Nanobody substitutions against the UPF0257 lipoprotein HV346_10385

The starting design is a nanobody (VHH) that sits against the UPF0257 lipoprotein HV346_10385 mainly through its third antigen-binding loop, CDR3.

Target sequence: MKKYAVIVLLGTVLAGCDNNSAPLSFTPEMASFSNEFDFDPLRGPVKDFTQTLLNDKGEVSKRVTGTMSTEGCFDTLELHDLESNTGVALVLDANYYLDAETQQRKVKLQGKCQLAELPSAGVTWDTDDNGFVVAAHGKAMEVKYRYDAEGYPLGKSTQSGDQRLSVQSTPSKDARKKLDYSAVSMLNDKPLGHVKQSCDYDRHDNPVTCNLLIIDDSVKPAIERKYTIKNSIDYY

Starting design: QLQLVESGGGLVQAGGSLRLSCTASGSTYDMGWFRQGPGKEREFVAVITGDNGSTYYVDSVKGRFTISRDNAKNTLYLQMNSLKSEDTAVYYCAAKRFFRYPEIYWGKGTRVTVSS

The two are predicted to dock like this:
């Protein structure tokens, strides 16, 4: 029996009825920020989360921490790459995310809390009527993003000069397991790499622990890497 | 947010040497060099892995080119020795990131011209 509820008008529902309410969609904020800041998107009433990437020795390679308002905006977003000891912490302040350490404006927003500009890189973002980032424009660079009907990020295409990087993600057909996916990256017509991920899920259909296999096809022999992703999620 | 800035290109005589540098900001796993010669597609030259520092080279540069990185400075180097006219190309620094998608990020390139 699935973990979701079915509303029944009258009487009776203890008779083994399958609860068919659909899993919640990914919000435009979660989908768009996960694309731009490179983490796995979550759905439902997330209050805060920590997403940790562990290498095959169990060491932390990357950590992402986010806090969410009740309206679905990131109040804070912290990214830390422990292999290079680099990172950024962003705090929402009016129409900007500020660098939490320097208080400098980093990302300009539009609408509720949608990405608009990254002035330091000369990047502007386009959003659709539902608030999803569908394009990015930089100096000699154009990106287009795709989403499925549930707001899951299906990949992107980046054009820079005569080079085109395309990424296509194919999630599981099980709508409750969207973070079970395979993805392929192509540089023009040549394979760059591919990945496969499978996860265990919580009652909100969010991943708890994932196994991620990454294969770099751009070198011979191909380089294979295995990671574990762990999510710690608090909900409203 | 990842920016890659190459330097060190220029004109050099065959048999000479150049050292390319690439500085990066942000998160990177593997770093490498690609090149694009006149009328050719962009091709792999060398990579150094982020996890253990393993190096890989295209056959045509083995023994002549050396890739290295300084993790404290987030800087990638390509030492190019015994240069040949066929090494003439725009050389691109690349950072490969595979957390969610296998992706590659490019610098703007630095031109290397090897004259006979």
């Amino acid at each position: 029996m699935k973990k979701y509820a079915v509303i029944v008008l009258l009487g009776t529902v203890l008779a083994g009825c399958d609860n068919n309410s659909a899993p919640l969609s990914f919000t435009p904020e979660m989908a768009s920020f996960s694309n731009e800041f490179d983490f796995d998107p979550l759905r439902g009433p997330v209050k805060d989360f920590t997403q940790t990437l562990l290498n095959d020795k169990g060491e932390v390679s990357k950590r992402v921490t986010g806090t969410m308002s009740t309206e679905g905006c990131f109040d804070t977003l912290e990214l830390h790459d422990l292999e290079s000891n680099t990172g950024v912490a962003l705090v929402l302040d009016a129409n900007y995310y500020l660098d939490a350490e320097t208080q400098q404006r980093k990302v300009k927003l539009q609408g509720k809390c949608q990405l608009a500009e990254l002035p330091s890189a000369g990047v502007t973002w386009d959003t659709d009527d539902n608030g999803f980032v569908v394009a990015a424009h930089g100096k000699a660079m154009e990106v287009k993003y795709r989403y499925d009907a549930e707001g899951y990020p299906l990949g992107k295409s980046t054009q820079s000069g005569d080079q085109r990087l395309s990424v296509q993600s194919t999630p599981s057909k099980d709508a409750r397991k969207k973070l079970d996916y395979s993805a392929v990256s192509m540089l023009n017509d040549k394979p760059l790499g591919h990945v496969k991920q499978s996860c265990d899920y919580d009652r909100h259909d969010n991943p708890v622990t994932c196994n991620l296999l990454i294969i770099d096809d751009s070198v011979k022999p191909a380089i294979e890497r295995k990671y574990t992703i762990k999510n710690s999620i608090d909900y409203y | 947010q990842l920016q890659l800035v190459e330097s060190g290109g220029g004109l050099v005589q065959a048999g000479g040497s150049l050292r390319l540098s690439c500085t990066a900001s942000g998160s990177t796993y593997d770093m490498g060099w690609f090149r694009q010669g006149p009328g050719k597609e962009r091709e792999f030259v060398a990579v150094i892995t982020g996890d253990n520092g393993s190096t890989y080279y295209v056959d045509s540069v083995k023994g002549r080119f050396t890739i290295s990185r300084d993790n404290a400075k987030n800087t990638l180097y390509l030492q190019m020795n015994s240069l040949k006219s066929e090494d003439t190309a725009v050389y691109y620094c690349a950072a490969k990131r595979f957390f969610r998608y296998p992706e590659i990020y490019w610098g703007k390139g630095t031109r290397v011209t090897v004259s006979s």

Numbering is sequential along each chain and follows no antibody scheme. In CDR3, Lys96, Arg97 and Arg100 form salt bridges with target Asp216, Asp38 and Asp40, respectively, while Phe98, Phe99, Tyr101 and Pro102 supply much of the packing. Outside the loop, binder Asp30 and Asp51 pair with target Arg225, and binder Tyr56 rests on target Ile223. All structures and binding outcomes here are computer predictions, not measurements. Each trial is compared with the baseline, the best design so far.

1. Tyrosine goes in place of both Lys96 and Phe99. The lysine bonds to target Asp216 and Ser218, and the phenylalanine lies among target Asp38, Phe39, Leu53, Lys62 and Ile229. Predicted affinity increases greatly, and both substitutions enter the baseline. The pose shifts: Tyr99 hydrogen-bonds to target Glu83, Tyr96 only grazes the lysine's partners, and binder Arg97 gains a salt bridge with target Asp81. Better engagement of this acidic patch may explain the gain, though neither substitution can be credited alone.

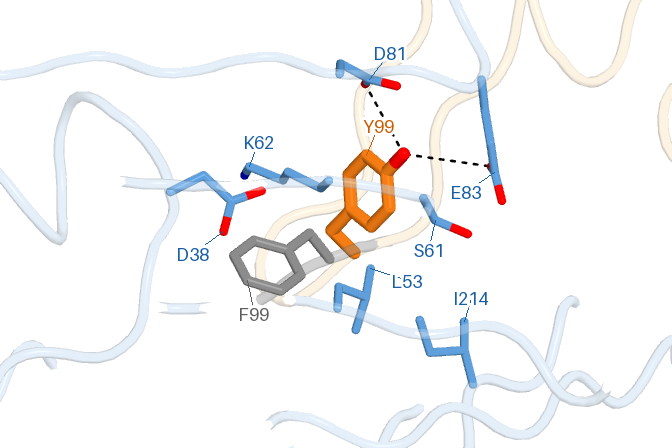
Tyrosine (orange, new) in place of Phe99 (gray, old), with target residues in blue, including Leu53, Lys62 and Glu83. In every panel, a dashed line is a polar contact in that particular model; only those that persist from model to model count as bonds in the text.

2. This trial puts leucine in place of Tyr56 and tyrosine in place of Arg100. Tyr56 covers target Val219 and Ile223, while Arg100 engages target Asp40, Tyr152, Pro153 and Tyr181. The variant is predicted to bind far worse. It has no reliable placement on the target, so contacts cannot explain the loss.

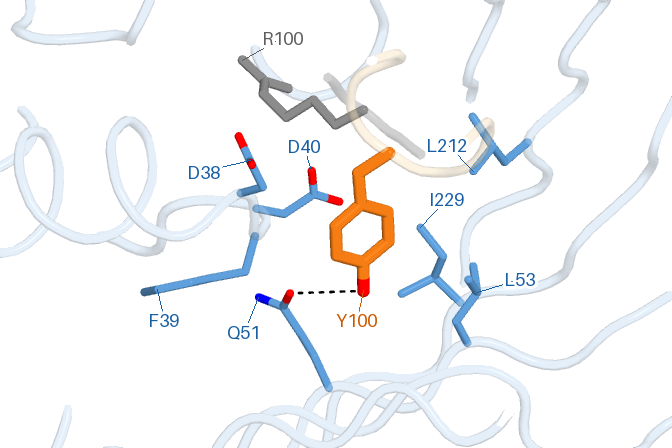
Tyrosine in place of Arg100, with target Asp38, Phe39 and Asp40.

3. Lysine goes in place of Arg97, which pairs with target Asp81, and tryptophan in place of Arg100, which pairs with target Asp40. Predicted affinity decreases. Lys97 keeps its salt bridge, but Trp100 lies against target Phe39, Asp40, Lys62, Val64 and Ile229 without the arginine's polar bonds. The added packing probably fails to repay their loss.

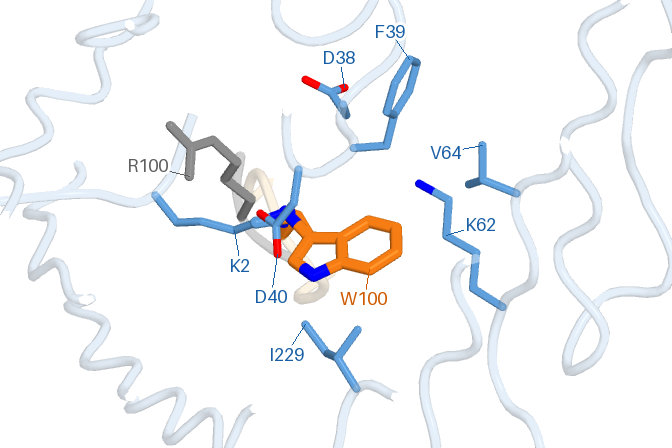
Tryptophan in place of Arg100, with target Phe39, Asp40, Val64 and Ile229.

4. The substitutions are isoleucine in place of Phe98 and arginine in place of Tyr99. Phe98 touches target Leu192, Ile214 and Asp216, and Tyr99 meets target Leu53, Lys62 and Glu83. Predicted affinity increases, and both are carried forward. Ile98 keeps the same neighbours. Arg99 forms salt bridges with target Asp81 and Glu83 and lies along target Leu53 and Ile214, while binder Tyr96 gains a hydrogen bond to target Asp216. The new charge pairing plausibly outweighs repulsion from nearby target Lys62, although the isoleucine may also contribute.

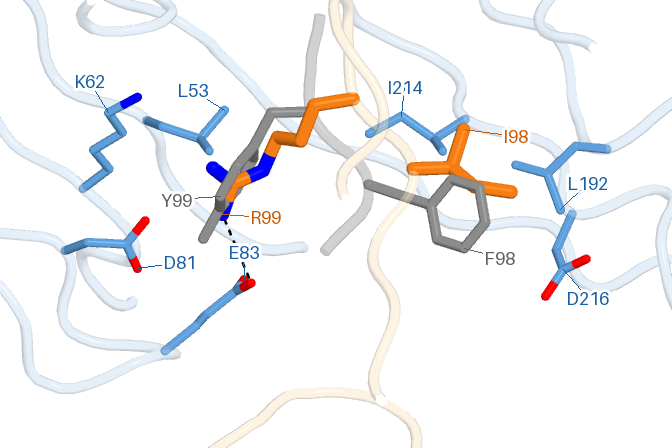
Arginine in place of Tyr99 and isoleucine in place of Phe98, with target Asp81, Glu83, Leu192 and Ile214.

5. Phenylalanine is tried in place of Tyr56, which rests on target Val219 and Ile223, with leucine in place of Arg100, which bonds to target Asp40 and Tyr152. The pair is predicted to bind worse. Phe56 keeps its neighbours and adds target Pro221, while Leu100 touches target Val167 and Tyr181. Since the ring's packing survives, the lost arginine bonds seem the likelier cause.

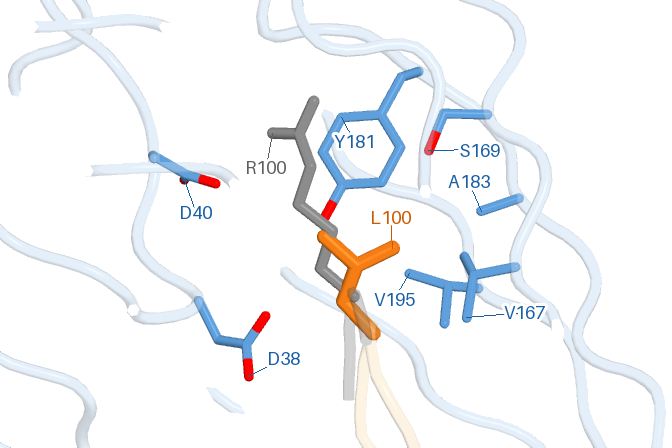
Leucine in place of Arg100, with target Asp40, Val167 and Tyr181.

6. Glutamine goes in place of Asp51, the partner of target Arg225, and alanine in place of Tyr96, which hydrogen-bonds to target Asp216 and Ser218. Predicted affinity decreases sharply. Gln51 only brushes target Glu83, and Ala96 makes no lasting contact. A neutral amide cannot form a salt bridge and a methyl group cannot hydrogen-bond, so the design probably loses an anchor at each site.

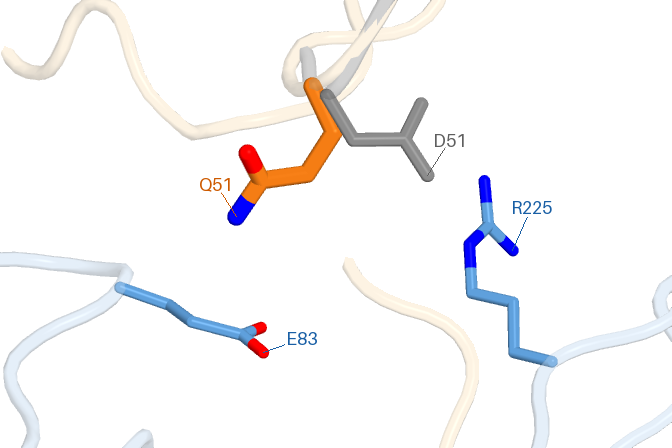
Glutamine in place of Asp51, with target Glu83 and Arg225.

7. This trial puts methionine in place of Tyr56, beside target Val219 and Ile223, and tyrosine in place of Arg97, which pairs with target Asp81 and Glu83. The result is predicted to bind much worse. Met56 trades target Ile223 for Pro221, and Tyr97 hydrogen-bonds to target Asp81 but has no salt bridges. A neutral hydroxyl appears a poor replacement for positive charge at this acidic patch, though the methionine may share responsibility.

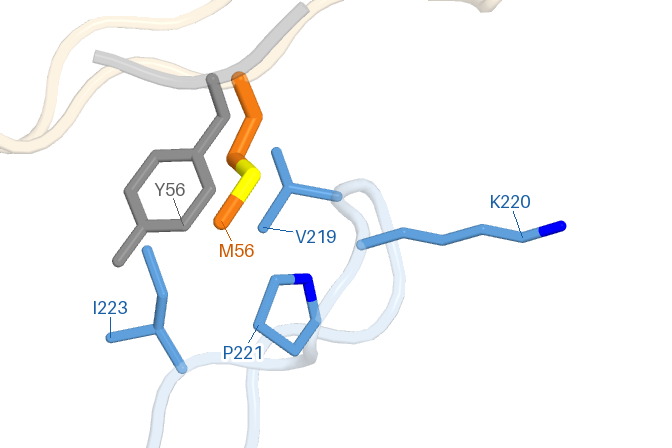
Methionine in place of Tyr56, with target Val219, Pro221 and Ile223.

8. Serine goes in place of Ile98, which sits against target Leu192, Ile214 and Asp216, and tyrosine in place of Arg100, the partner of target Asp40. There is a large decrease in predicted affinity. The binder finds no dependable pose, so blaming lost hydrophobic bulk and charge is only a chemical guess.

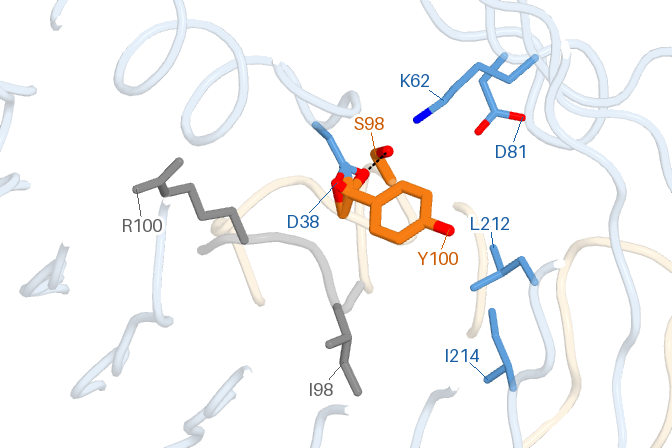
Tyrosine in place of Arg100 and serine in place of Ile98, with the old binder overlaid on the new pose near target Asp38, Lys62 and Ile214.

9. The substitutions are leucine in place of Ser27, which skims target Glu83 and Ser84, and lysine in place of Tyr96, which bonds to target Asp216 and Ser218. Predicted affinity decreases greatly. Leu27 reaches target Asp81 and Thr86, and Lys96 restores the original salt bridge with target Asp216. However, the pose shifts and binder Arg97 loses its bridges to target Asp81 and Glu83. A locally attractive charge pair may come at the expense of the rest of the loop.

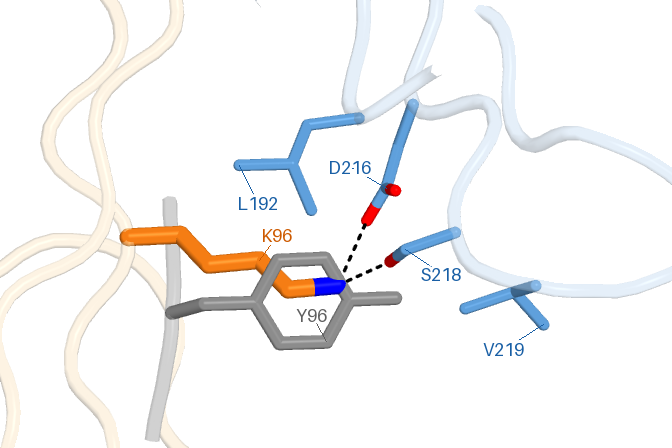
Lysine in place of Tyr96, with target Asp216 and Ser218.

10. Leucine in place of Ser27 is now combined with isoleucine in place of Val47. The serine makes glancing contact with target Glu83 and Ser84, as the valine does with target Val219. This variant is predicted to bind far worse. Its position on the target is uncertain, and such marginal former contacts do not explain the drop.

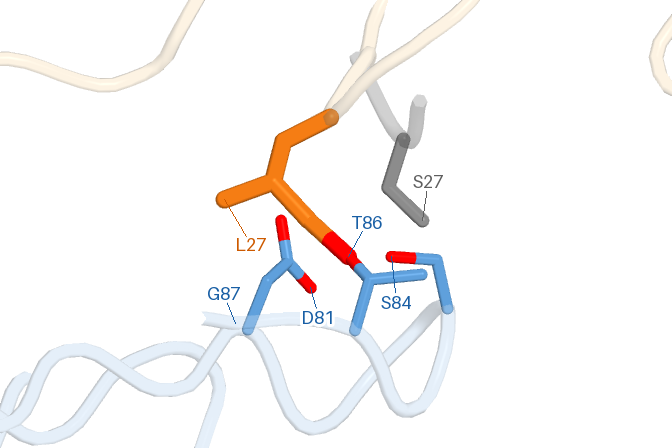
Leucine in place of Ser27, with the old binder overlaid on the new pose near target Asp81, Ser84 and Thr86.

11. Asparagine goes in place of Ile98, and lysine in place of Tyr101. Ile98 touches target Leu192, Ile214 and Asp216, while Tyr101 hydrogen-bonds to target Asn35 and lies against target Asp38, Lys156 and Val167. Predicted affinity decreases steeply. Asn98 makes only faint contacts, and Lys101 keeps target Asn35 and Asp38 but not the ring's other neighbours. Both replacements probably cover the nonpolar surface less well.

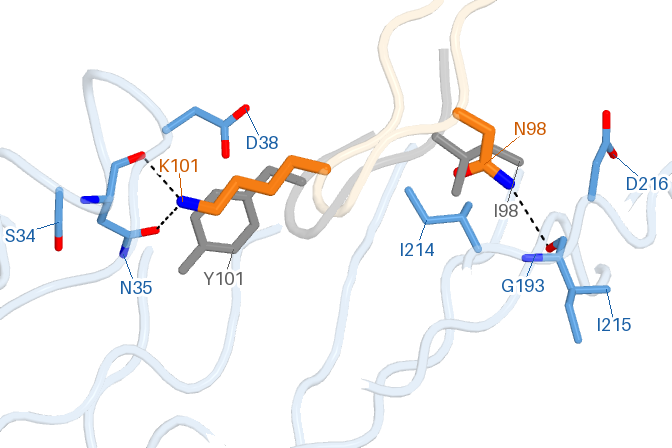
Lysine in place of Tyr101 and asparagine in place of Ile98, with target Asn35, Asp38, Ile214 and Asp216.

12. Serine is tried in place of Asp51 and leucine in place of Arg100, residues that pair with target Arg225 and Asp40, respectively. The design is predicted to bind worse. Ser51 has no stable partner, and Leu100 retains only target Tyr181. The missing salt bridges are the likely cost.

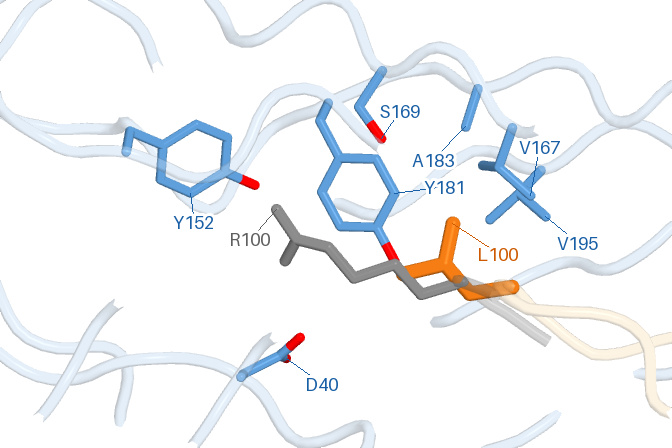
Leucine in place of Arg100, with target Asp40, Tyr152 and Tyr181.

13. This trial puts glutamine in place of Tyr29, which scarcely reaches target Glu83, and leucine in place of Tyr56, which covers target Val219 and Ile223. Predicted affinity decreases by a wide margin. No trustworthy pose emerges, leaving the cause unresolved.

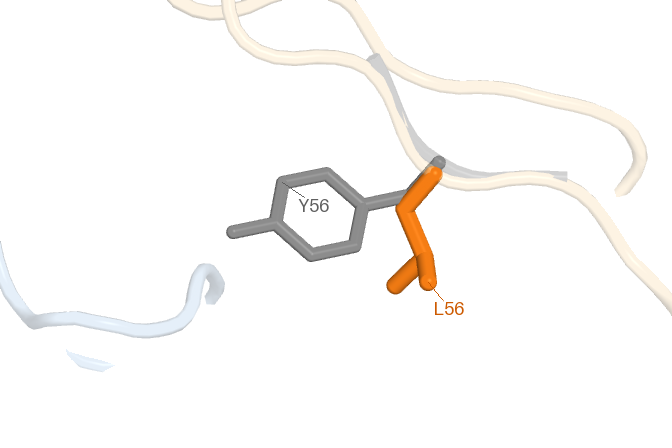
Leucine in place of Tyr56, with the old binder overlaid on the new pose and no target residue close enough to draw.

14. Lysine goes in place of Tyr96, which bonds to target Asp216 and Ser218, and phenylalanine in place of Arg99, which pairs with target Asp81 and Glu83. The variant is predicted to bind much worse. Both restored residues recover most or all of their starting contacts, the pose shifts, and binder Arg97 loses its salt bridges. The resemblance to trial 9 suggests that Lys96 favors a pose that engages the acidic patch poorly.

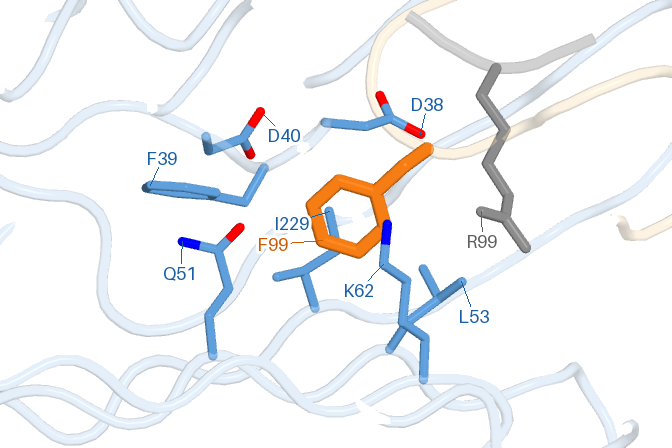
Phenylalanine in place of Arg99, with target Phe39, Leu53, Lys62 and Ile229.

15. The substitutions are tryptophan in place of Arg100, which bonds to target Asp40 and Tyr152, and isoleucine in place of Pro102, which rests on target Leu165, Val167 and Ser185. Predicted affinity decreases sharply. In a shifted pose, Trp100 hydrogen-bonds to target Asp40 and lies by target Phe39, Leu53 and Ile229, while Ile102 moves to target Ile214 and Asp216. Losing both the charge and proline's backbone constraint may reseat the loop.

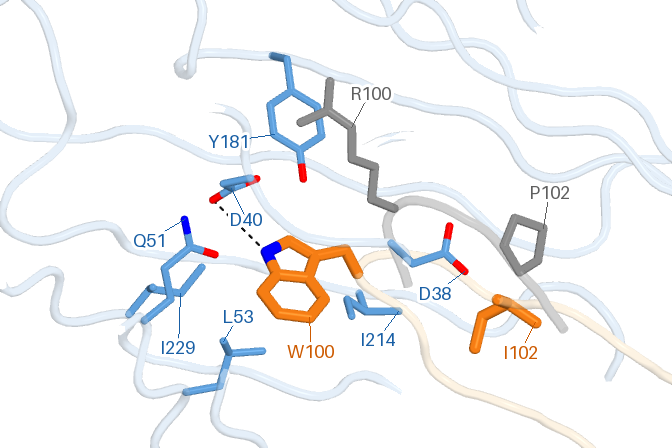
Tryptophan in place of Arg100 and isoleucine in place of Pro102, with target Asp40, Leu53, Ile214 and Ile229.

16. Leucine goes in place of Thr49, which lightly touches target Ile223 and Arg225, and serine in place of Asp51, which pairs with that arginine. Predicted affinity decreases. Leu49 settles against target Ile223, but Ser51 holds no steady contact and binder Tyr96 loses its bond to target Asp216. The new hydrophobic contact apparently does not offset these polar losses.

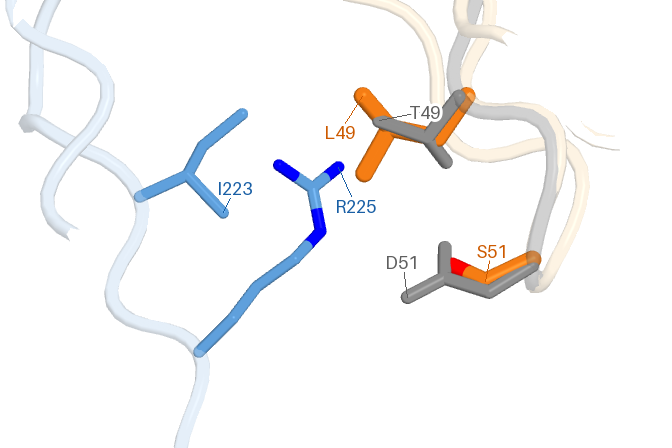
Leucine in place of Thr49 and serine in place of Asp51, with target Ile223 and Arg225.

17. Valine is tried in place of Tyr56, beside target Val219 and Ile223, with isoleucine in place of Glu103, which sits near the like-charged target Asp38. The combination is predicted to bind worse. Val56 keeps the same neighbours, Ile103 has no consistent contact, and binder Arg99 leaves target Leu53. Given that a possible repulsion is removed, the contacts do not clearly explain the result.

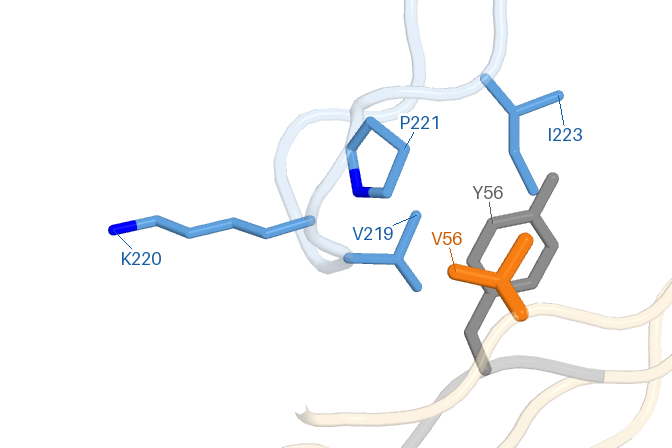
Valine in place of Tyr56, with target Val219 and Ile223.

The best design overall comes from trial 4 and is predicted to bind far better than the start, with a confidently modelled interface. It carries tyrosine in place of Lys96, isoleucine in place of Phe98 and arginine in place of Phe99.

Final design: QLQLVESGGGLVQAGGSLRLSCTASGSTYDMGWFRQGPGKEREFVAVITGDNGSTYYVDSVKGRFTISRDNAKNTLYLQMNSLKSEDTAVYYCAAYRIRRYPEIYWGKGTRVTVSS

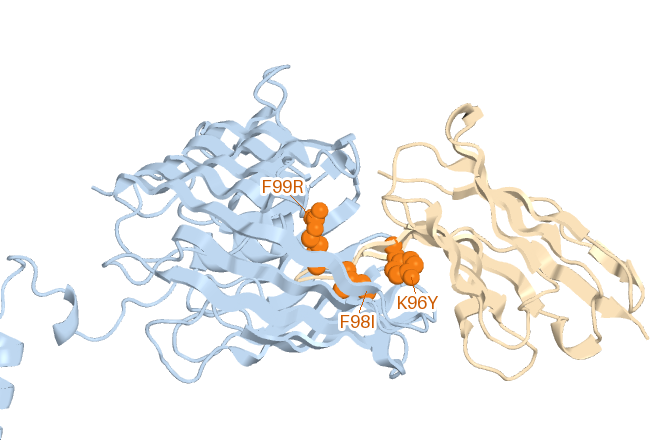
The whole final complex, with the target pale blue, the binder pale orange and the side chains that differ from the start as orange spheres.

The predictions favor a CDR3 that brings positive charge to the target's acids: binder Arg97 and Arg99 at target Asp81 and Glu83, and binder Arg100 at target Asp40. At target Asp216, however, they favor the neutral, hydrogen-bonding binder Tyr96 over lysine. They also favor a hydrophobic side chain at binder position 98 against target Leu192 and Ile214, with the rings of binder Tyr101 and Pro102 near target Val167. Outside the loop, they support keeping binder Asp51 at target Arg225 and binder Tyr56 over target Val219 and Ile223.

Because every trial pairs substitutions, these preferences for single positions are inferences. On that basis, the predictions argue against neutral replacements at binder positions 51, 97 and 100, small polar residues at 98, lysine or alanine at 96, and exchanging Tyr56 for a purely hydrophobic side chain.